# Mutating an antibody Fv against ribosomal protein uL5

The target is the bacterial large ribosomal subunit protein uL5.

Target sequence: MSALQQFNKEIVPALKEKLGVKNIHSVPRIEKVVVSVGIGSLATRKSVKDFDEFEKNLIKITGQKPTLIKSRKSISNFKLREGMPVMYKVTLRRARAYDFLARFVKVVLPRLRDFSGLSSKSFDQKGNMNIGLVNYNIFPELNVDDVNTPMGLQITIVTSTTSTERSKALLQELGLLFK

Starting Fv, numbered sequentially along each chain: VH: QVQLVQSGAEVKKPGSSVKVSCKASGGFFSNPALGWVRQAPGQGLEWVGSVLINFGLTNYARKFQGRVTITADKSSNIAYMELTSLRFEDTAVYYCARVQVIFDPDTDGFIIIGVDVWGQGTTVTVSS VL: QSALTQPPSASGSPGQSVTISCTGTYNDIGKYDYVSWYQQHAGKVPKLMIFEVNKRPSGVPDRFSGSKSGNTASLTVSGLQAEDEADYYCSSLDEELDGWVFGGGTKLTVL

Backbone model:
Amino acid sequence: MSALQQFNKEIVPALKEKLGVKNIHSVPRIEKVVVSVGIGSLATRKSVKDFDEFEKNLIKITGQKPTLIKSRKSISNFKLREGMPVMYKVTLRRARAYDFLARFVKVVLPRLRDFSGLSSKSFDQKGNMNIGLVNYNIFPELNVDDVNTPMGLQITIVTSTTSTERSKALLQELGLLFK
Amino acid sequence: QVQLVQSGAEVKKPGSSVKVSCKASGGFFSNPALGWVRQAPGQGLEWVGSVLINFGLTNYARKFQGRVTITADKSSNIAYMELTSLRFEDTAVYYCARVQVIFDPDTDGFIIIGVDVWGQGTTVTVSS
Amino acid sequence: QSALTQPPSASGSPGQSVTISCTGTYNDIGKYDYVSWYQQHAGKVPKLMIFEVNKRPSGVPDRFSGSKSGNTASLTVSGLQAEDEADYYCSSLDEELDGWVFGGGTKLTVL
Repeated sequence: MSALQQFNKEIVPALKEKLGVKNIHSVPRIEKVVVSVGIGSLATRKSVKDFDEFEKNLIKITGQKPTLIKSRKSISNFKLREGMPVMYKVTLRRARAYDFLARFVKVVLPRLRDFSGLSSKSFDQKGNMNIGLVNYNIFPELNVDDVNTPMGLQITIVTSTTSTERSKALLQELGLLFK
Repeated sequence: QVQLVQSGAEVKKPGSSVKVSCKASGGFFSNPALGWVRQAPGQGLEWVGSVLINFGLTNYARKFQGRVTITADKSSNIAYMELTSLRFEDTAVYYCARVQVIFDPDTDGFIIIGVDVWGQGTTVTVSS
Repeated sequence: QSALTQPPSASGSPGQSVTISCTGTYNDIGKYDYVSWYQQHAGKVPKLMIFEVNKRPSGVPDRFSGSKSGNTASLTVSGLQAEDEADYYCSSLDEELDGWVFGGGTKLTVL
């Protein structure tokens, strides 16, 4: 049973009741999960071959080929300088998003010995959740030989609602523990 | 929970440089952005800049552009602020602080939304 | 000079309410809800009192409240006490000035 099928069969009815929503189409759902690895600190010190490791590892973690990001945007306090490569980004939608979150909750988080729950402060004003991991070597898809340069991982969970309360309820039903 | 410990006081001559360190400890999930705020004697708080440690991305206030370099050692969670071409008016307490940051996946941008935990401060004195 | 304008001083008697203003522009205070307030006693490090316009961290008394209207944010200290005498700084996201900015500060005196 896929994580998306389980969500539709088991979690949507539970959320409908918990949130008092009349229409099942109004139940919050995962819009996308964005997974990125920052490589900007290495761009001046390493060859293009060294960046291939991060691309390959993101493919193993997410099952999807990442996009290399170099672009500048008008709304950013941290500028992407001089067209240098800054990150690899994967956008997961639908079944891939739910499968990733299921593995994250069931396999990755239990490997974190000090984990006692996510902070509600990790939600932004749009109801999205931001999770930073210090090192992506925690993912079981990666072997010891796969990680020559340990890198941090950013996970951004975009939901169909801007309500932090509803987004938190959704993520709790998906198995994310909050403090 | 999160604790920020800064390096000790510095006395420097005009035209020289100073490098102040800040070590972050505590916390399990980290999108560690560390920032620097200074306060000259009898004056207000002034933003200097920050670094997003996992990405090596920096933010520098316009006033310090060209004179400040903020770096980080990801393995140790230490950030460094180096200020060059020191002037008498650079005499201040330099605070390290934890910076709250969000990622906007539509613009691929990082946005500072707050500063919440402060280090003890490092006094830098510029005198002849 | 600061992008955020605060009155240099404010005062009140014990038990009264005092409001400190912080005026910016559309591109900081007006557009975004990322306004913070910091309290600093003489010789001490700053302490976060309000974040996201009107939210209090754990351990901050509810007599400290924040609000925003247009391009102006406000910190209100009700039930004024002697220990509230301190410098108060507002701060905000400012996309035009490359990040984070502070107001010039307001010295609050308890009479």

Every structure and every effect on binding described here comes from computation, not experiment.

## Round 1

Heavy-chain F110V + I112Y + light-chain G99N is predicted to fall far behind the starting design, which remains the current lead. Originally, both CDR-H3 residues lie against target F78 and hydrogen-bond through their backbones to target N77, which light-chain G99 grazes. The variant cannot be placed reliably, and no single mutation can be blamed.

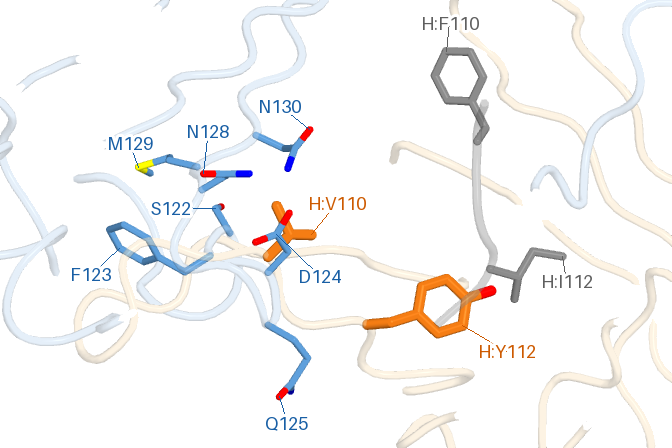
Heavy-chain F110V + I112Y overlaid on the earlier pose near target S122–Q125 and N128–N130, with old side chains gray, new ones orange and target residues blue. The close-ups each come from a single predicted structure, whose polar contacts are dashed; some don't hold up in repeat predictions, and the text doesn't count them.

## Round 2

In the heavy-chain I113R mutant, predicted binding is enhanced, and it becomes the current lead. The CDR-H3 isoleucine makes no lasting contact, whereas arginine hydrogen-bonds to the backbone of target K121 and F123. Its long side chain probably helps by bringing donors within reach of exposed carbonyls.

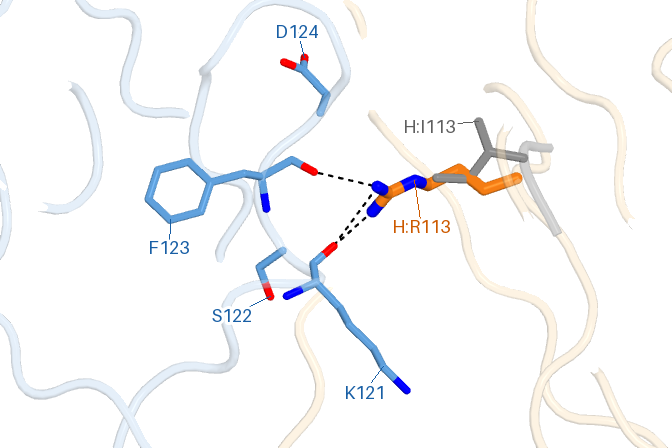
Heavy-chain I113R with target K121, S122, F123 and D124.

## Round 3

Light-chain D98L gives a far worse predicted binder and is discarded. The CDR-L3 aspartate forms a salt bridge with target K79, which leucine cannot supply. The mutant has no dependable pose, so the importance of that charge is an inference.

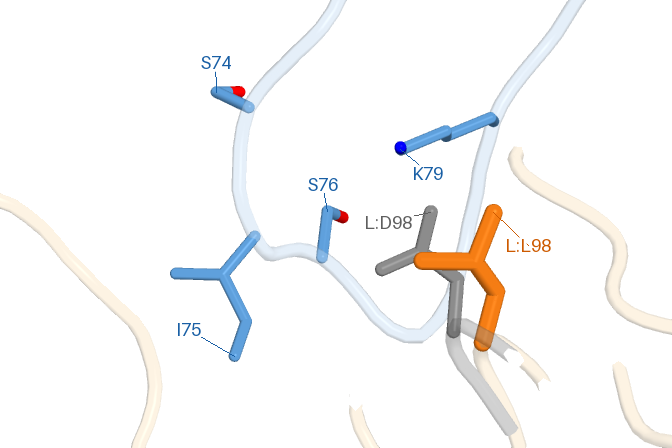
Light-chain D98L overlaid on the earlier pose, with target S74–S76 and K79.

## Round 4

Heavy-chain I102S leaves predicted binding about equal, and the current lead stands. The CDR-H3 isoleucine rests against target D124 and N130, while serine only brushes D124. Hydrophobic bulk seems to add little beside these polar residues.

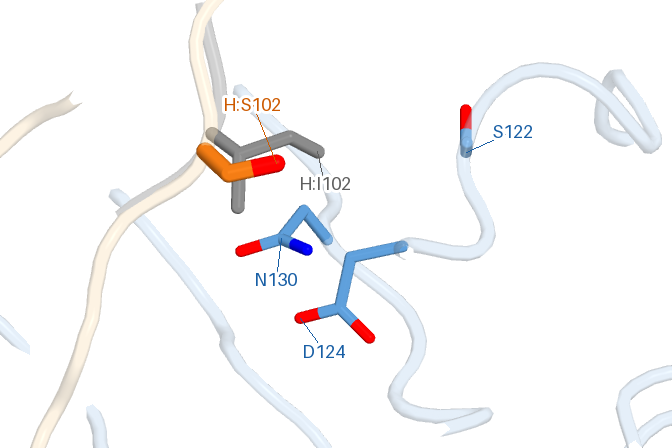
Heavy-chain I102S with target S122, D124 and N130.

## Round 5

With heavy-chain I102W, predicted binding worsens, and the mutation is dropped. Tryptophan keeps the contact with target N130 but loses D124. Since serine also gives up most of the D124 contact without penalty, the ring's size is the likelier problem.

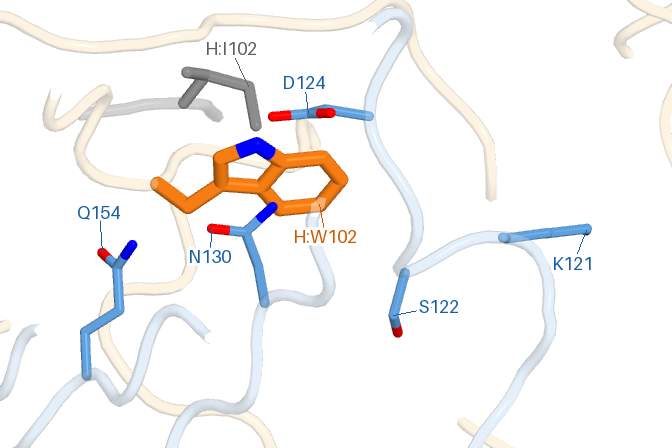
Heavy-chain I102W, with the old binder overlaid on the new pose, near target D124 and N130.

## Round 6

Following light-chain Y34Q, the target is expected to be bound far worse than by the current lead, which is retained. The CDR-L1 tyrosine sits against target Q125, and the mutant yields no trustworthy pose. The ring may offer a broad surface, or support for neighbouring loops, that flexible glutamine lacks.

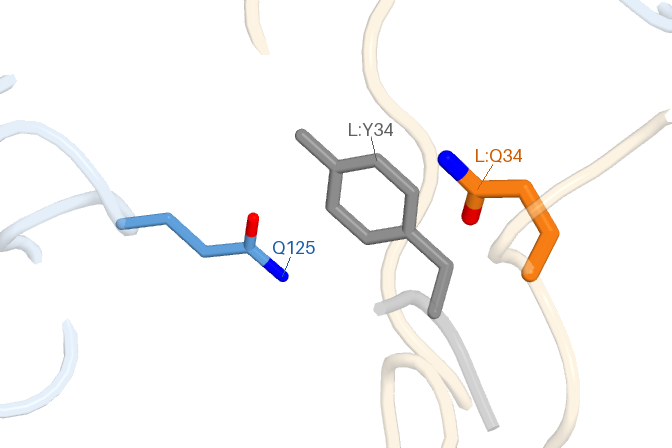
Light-chain Y34Q with target Q125.

## Round 7

If light-chain D98M is tested, it should come out far behind the current lead, so aspartate stays. Methionine cannot form the salt bridge to target K79, and the placement is again uncertain. Branched and unbranched hydrophobes fare alike, suggesting a need for aspartate's charge or polarity.

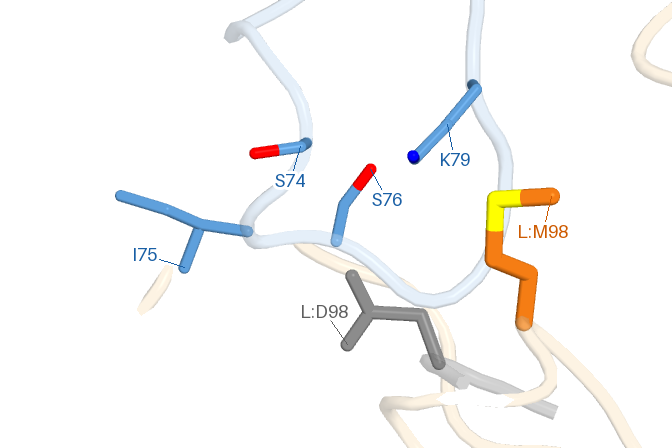
Light-chain D98M overlaid near target S74–S76 and K79.

## Round 8

In the heavy-chain V51Y mutant, predicted binding is greatly diminished, and valine is kept. This CDR-H2 residue only skims target F78, too little to explain why no convincing pose emerges. Tyrosine may disturb the loop, whose flanking S50 and L52 both meet F78.

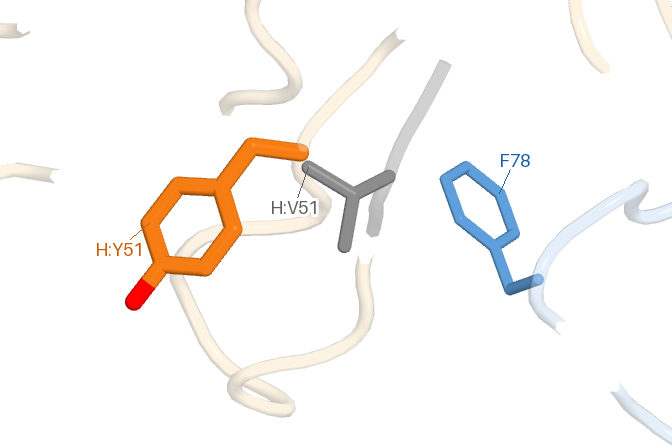
Heavy-chain V51Y with target F78.

## Round 9

Heavy-chain N31Q + L57M + I102S gives a better predicted binder, and all three pass into the current lead. In CDR-H1, Q31 lightly touches target G132 as well as Q154. In CDR-H2, M57 keeps target F78 and trades L80 for V86, a hydrophobic patch that plausibly suits flexible methionine. S102 loosens contact with target D124 and N130. I102S alone is neutral, but the gain cannot be assigned to any one mutation.

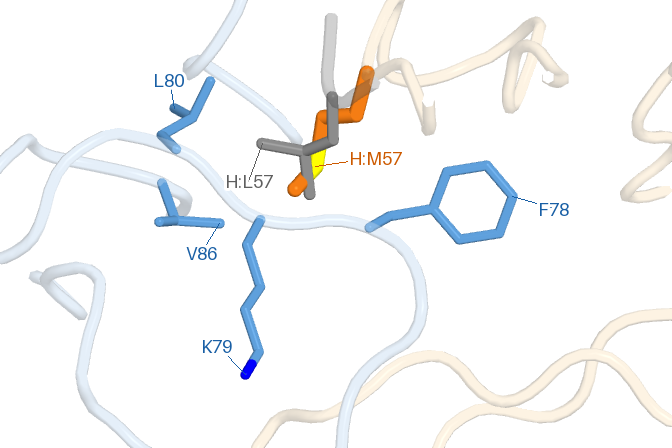
Heavy-chain L57M with target F78, K79, L80 and V86.

## Round 10

Heavy-chain D108T leaves a weaker predicted binder and is not adopted. The CDR-H3 aspartate forms salt bridges with target R72 and K89. Threonine still meets target I69 and adds M87, but loses those bridges, and heavy-chain T107 loses its backbone bond to R72. This basic patch appears to prefer an acid.

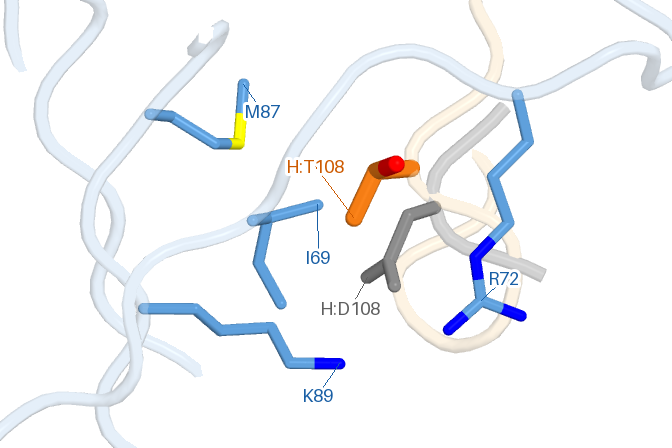
Heavy-chain D108T with target I69, R72, M87 and K89.

## Round 11

With light-chain G99F, predicted binding worsens sharply, and the current lead is unchanged. The CDR-L3 glycine just reaches target N77, and the mutant cannot be positioned with confidence. The loop may need glycine's small size or backbone freedom, which would also fit G99N in round 1.

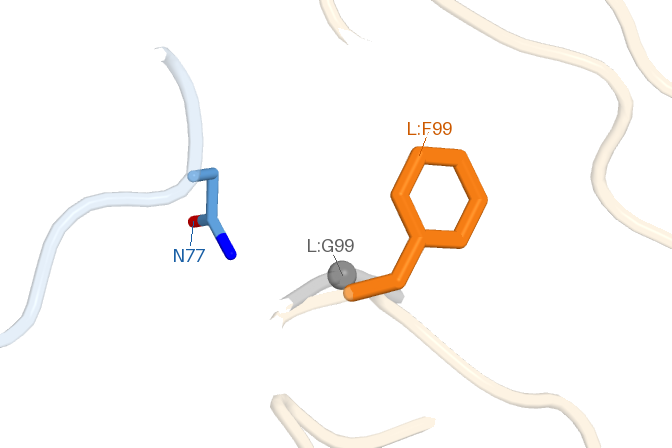
Light-chain G99F overlaid on the earlier pose, with target N77.

## Round 12

Following heavy-chain Q31I, the target is expected to be bound better, and this variant becomes the current lead. Glutamine only skirts target G132 and Q154, whereas isoleucine settles against N130 and Q154. Neighbouring heavy-chain S30 gains contact with target S122 and a hydrogen bond to the N130 backbone. A compact, branched side chain probably fits this surface more closely, even though its partners are polar.

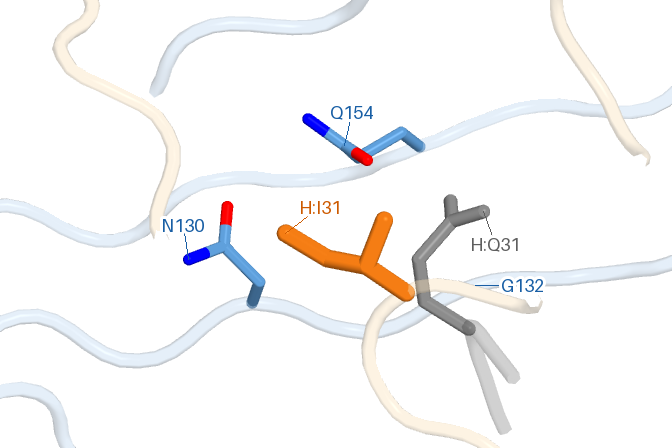
Heavy-chain Q31I with target N130, G132 and Q154.

## Round 13

If light-chain E52G is tested, it should trail the current lead by a wide margin, so it is set aside. The CDR-L2 glutamate makes marginal contact with target Q125, and glycine makes no steady contact. Heavy-chain S30 also loses target S122, N130 and G132. The effect may be indirect, as the local contact hardly explains it.

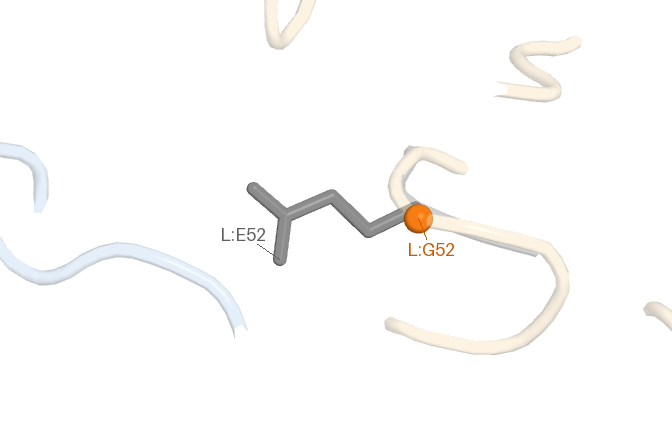
Light-chain E52G, with the old binder overlaid on the new pose and no target residue close enough to draw.

## Round 14

In the heavy-chain I112L mutant, predicted binding is greatly diminished, and isoleucine stays. Leucine still lies against target N77 and F78, but the residue's backbone hydrogen bond to N77 disappears, and heavy-chain S30 and I31 lose target N130. Isoleucine's β-branch may hold CDR-H3 in shape; tyrosine, tried in round 1, also lacks that branch.

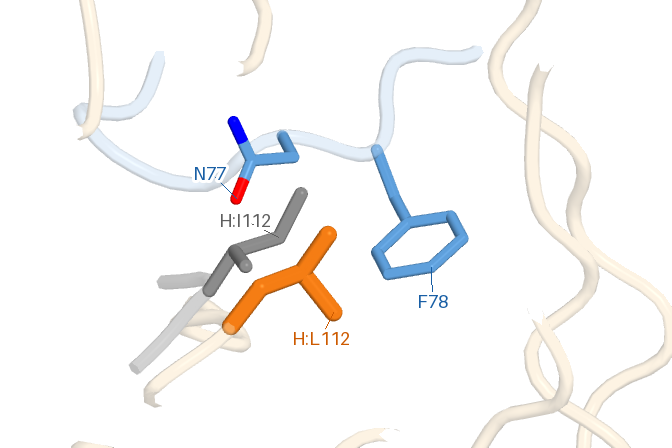
Heavy-chain I112L with target N77 and F78.

## Round 15

Heavy-chain S30G brings essentially no change in predicted binding and is not carried forward. Glycine gives up the contact with target S122 and the bond to N130, but keeps the main-chain hydrogen bond with G132. The serine side chain thus looks dispensable, and its lost contacts probably do not account for rounds 13 and 14.

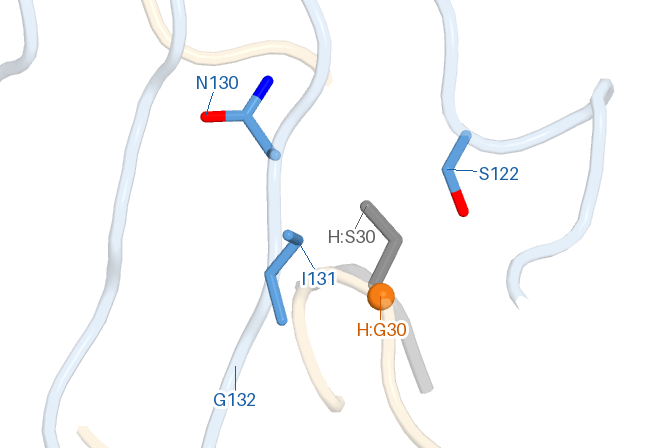
Heavy-chain S30G with target S122, N130, I131 and G132.

## Round 16

Heavy-chain L52E + D108N + light-chain G99S leaves a far weaker predicted binder, which is discarded. Heavy-chain L52E puts a charge where leucine meets target F78, D108N removes the acid pairing with target R72 and K89, and G99S replaces the glycine near target N77. Each could be costly, but they are tested together and give no reliable pose.

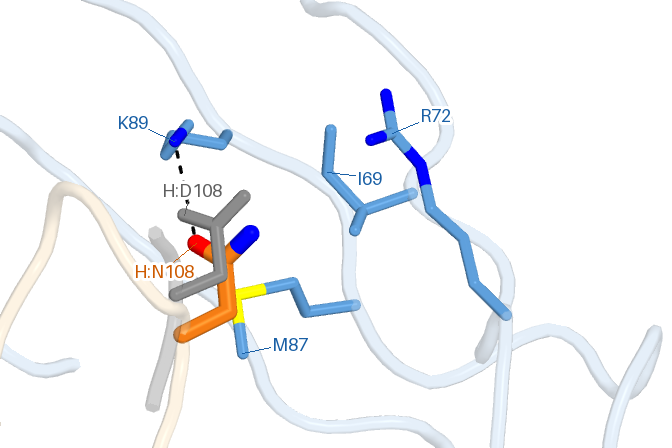
Heavy-chain D108N with target I69, R72, M87 and K89.

## Round 17

With heavy-chain S50G + F55L + G109R, predicted binding worsens greatly, and the current lead stands. Beforehand, S50 meets target F78, F55 covers target G38, M87 and Q154, and G109 brushes target I75 and S76. Losing the ring or crowding CDR-H3 could matter, but the causes cannot be separated and the new contacts are uncertain.

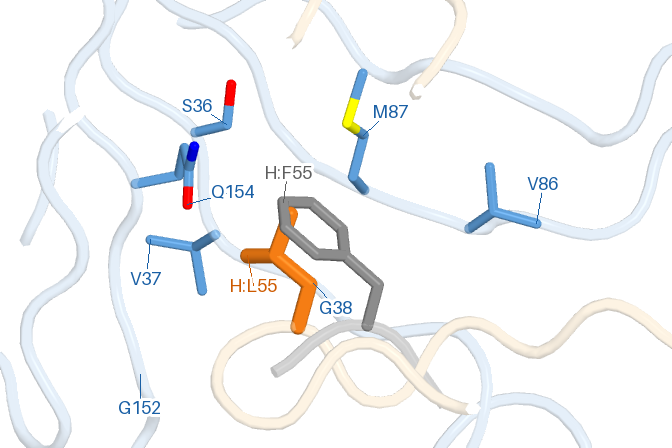
Heavy-chain F55L with target S36–G38, V86, M87, G152 and Q154.

## What uL5 wants from a binder

The best design is that of round 12, carrying heavy-chain N31I + L57M + I102S + I113R. It has a confidently modelled interface and is predicted to bind far better than the start.

Final sequence: VH: QVQLVQSGAEVKKPGSSVKVSCKASGGFFSIPALGWVRQAPGQGLEWVGSVLINFGMTNYARKFQGRVTITADKSSNIAYMELTSLRFEDTAVYYCARVQVSFDPDTDGFIIRGVDVWGQGTTVTVSS VL: QSALTQPPSASGSPGQSVTISCTGTYNDIGKYDYVSWYQQHAGKVPKLMIFEVNKRPSGVPDRFSGSKSGNTASLTVSGLQAEDEADYYCSSLDEELDGWVFGGGTKLTVL

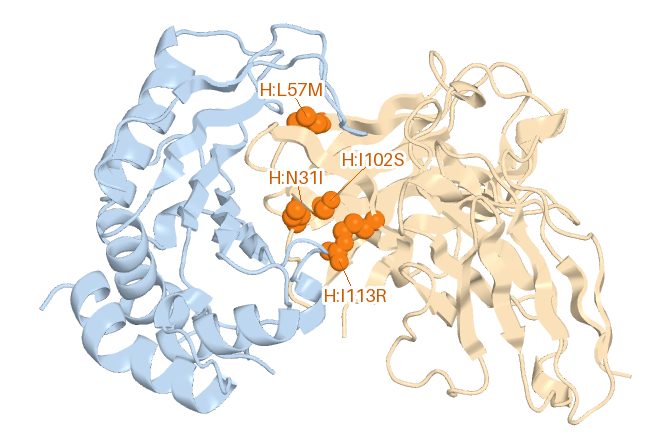
The final complex, with the target pale blue, the binder pale orange and side chains differing from the start as orange spheres.

The predictions favor a largely hydrophobic cradle for target F78, formed by heavy-chain S50, L52, M57, N59, V101, F110 and I112, with backbone hydrogen bonds to target N77. Heavy-chain F55 and F103 cover target M87, although neither is tested alone. Acidic CDR-H3 residues answer the target's basic ones: D104 pairs with K126, D106 with K32, and D108 with R72 and K89. Only the last is probed directly.

Individual mutations support heavy-chain arginine at 113, reaching the target backbone, and isoleucine at 31 and 112. Heavy-chain positions 30 and 102 tolerate smaller residues. The predictions also favor keeping light-chain Y34, E52, D98 and G99, despite their sparse contacts. They disfavor large aromatics at heavy-chain 51 and 102 or light-chain 99, hydrophobes at light-chain 98, and loss of the charge at heavy-chain 108.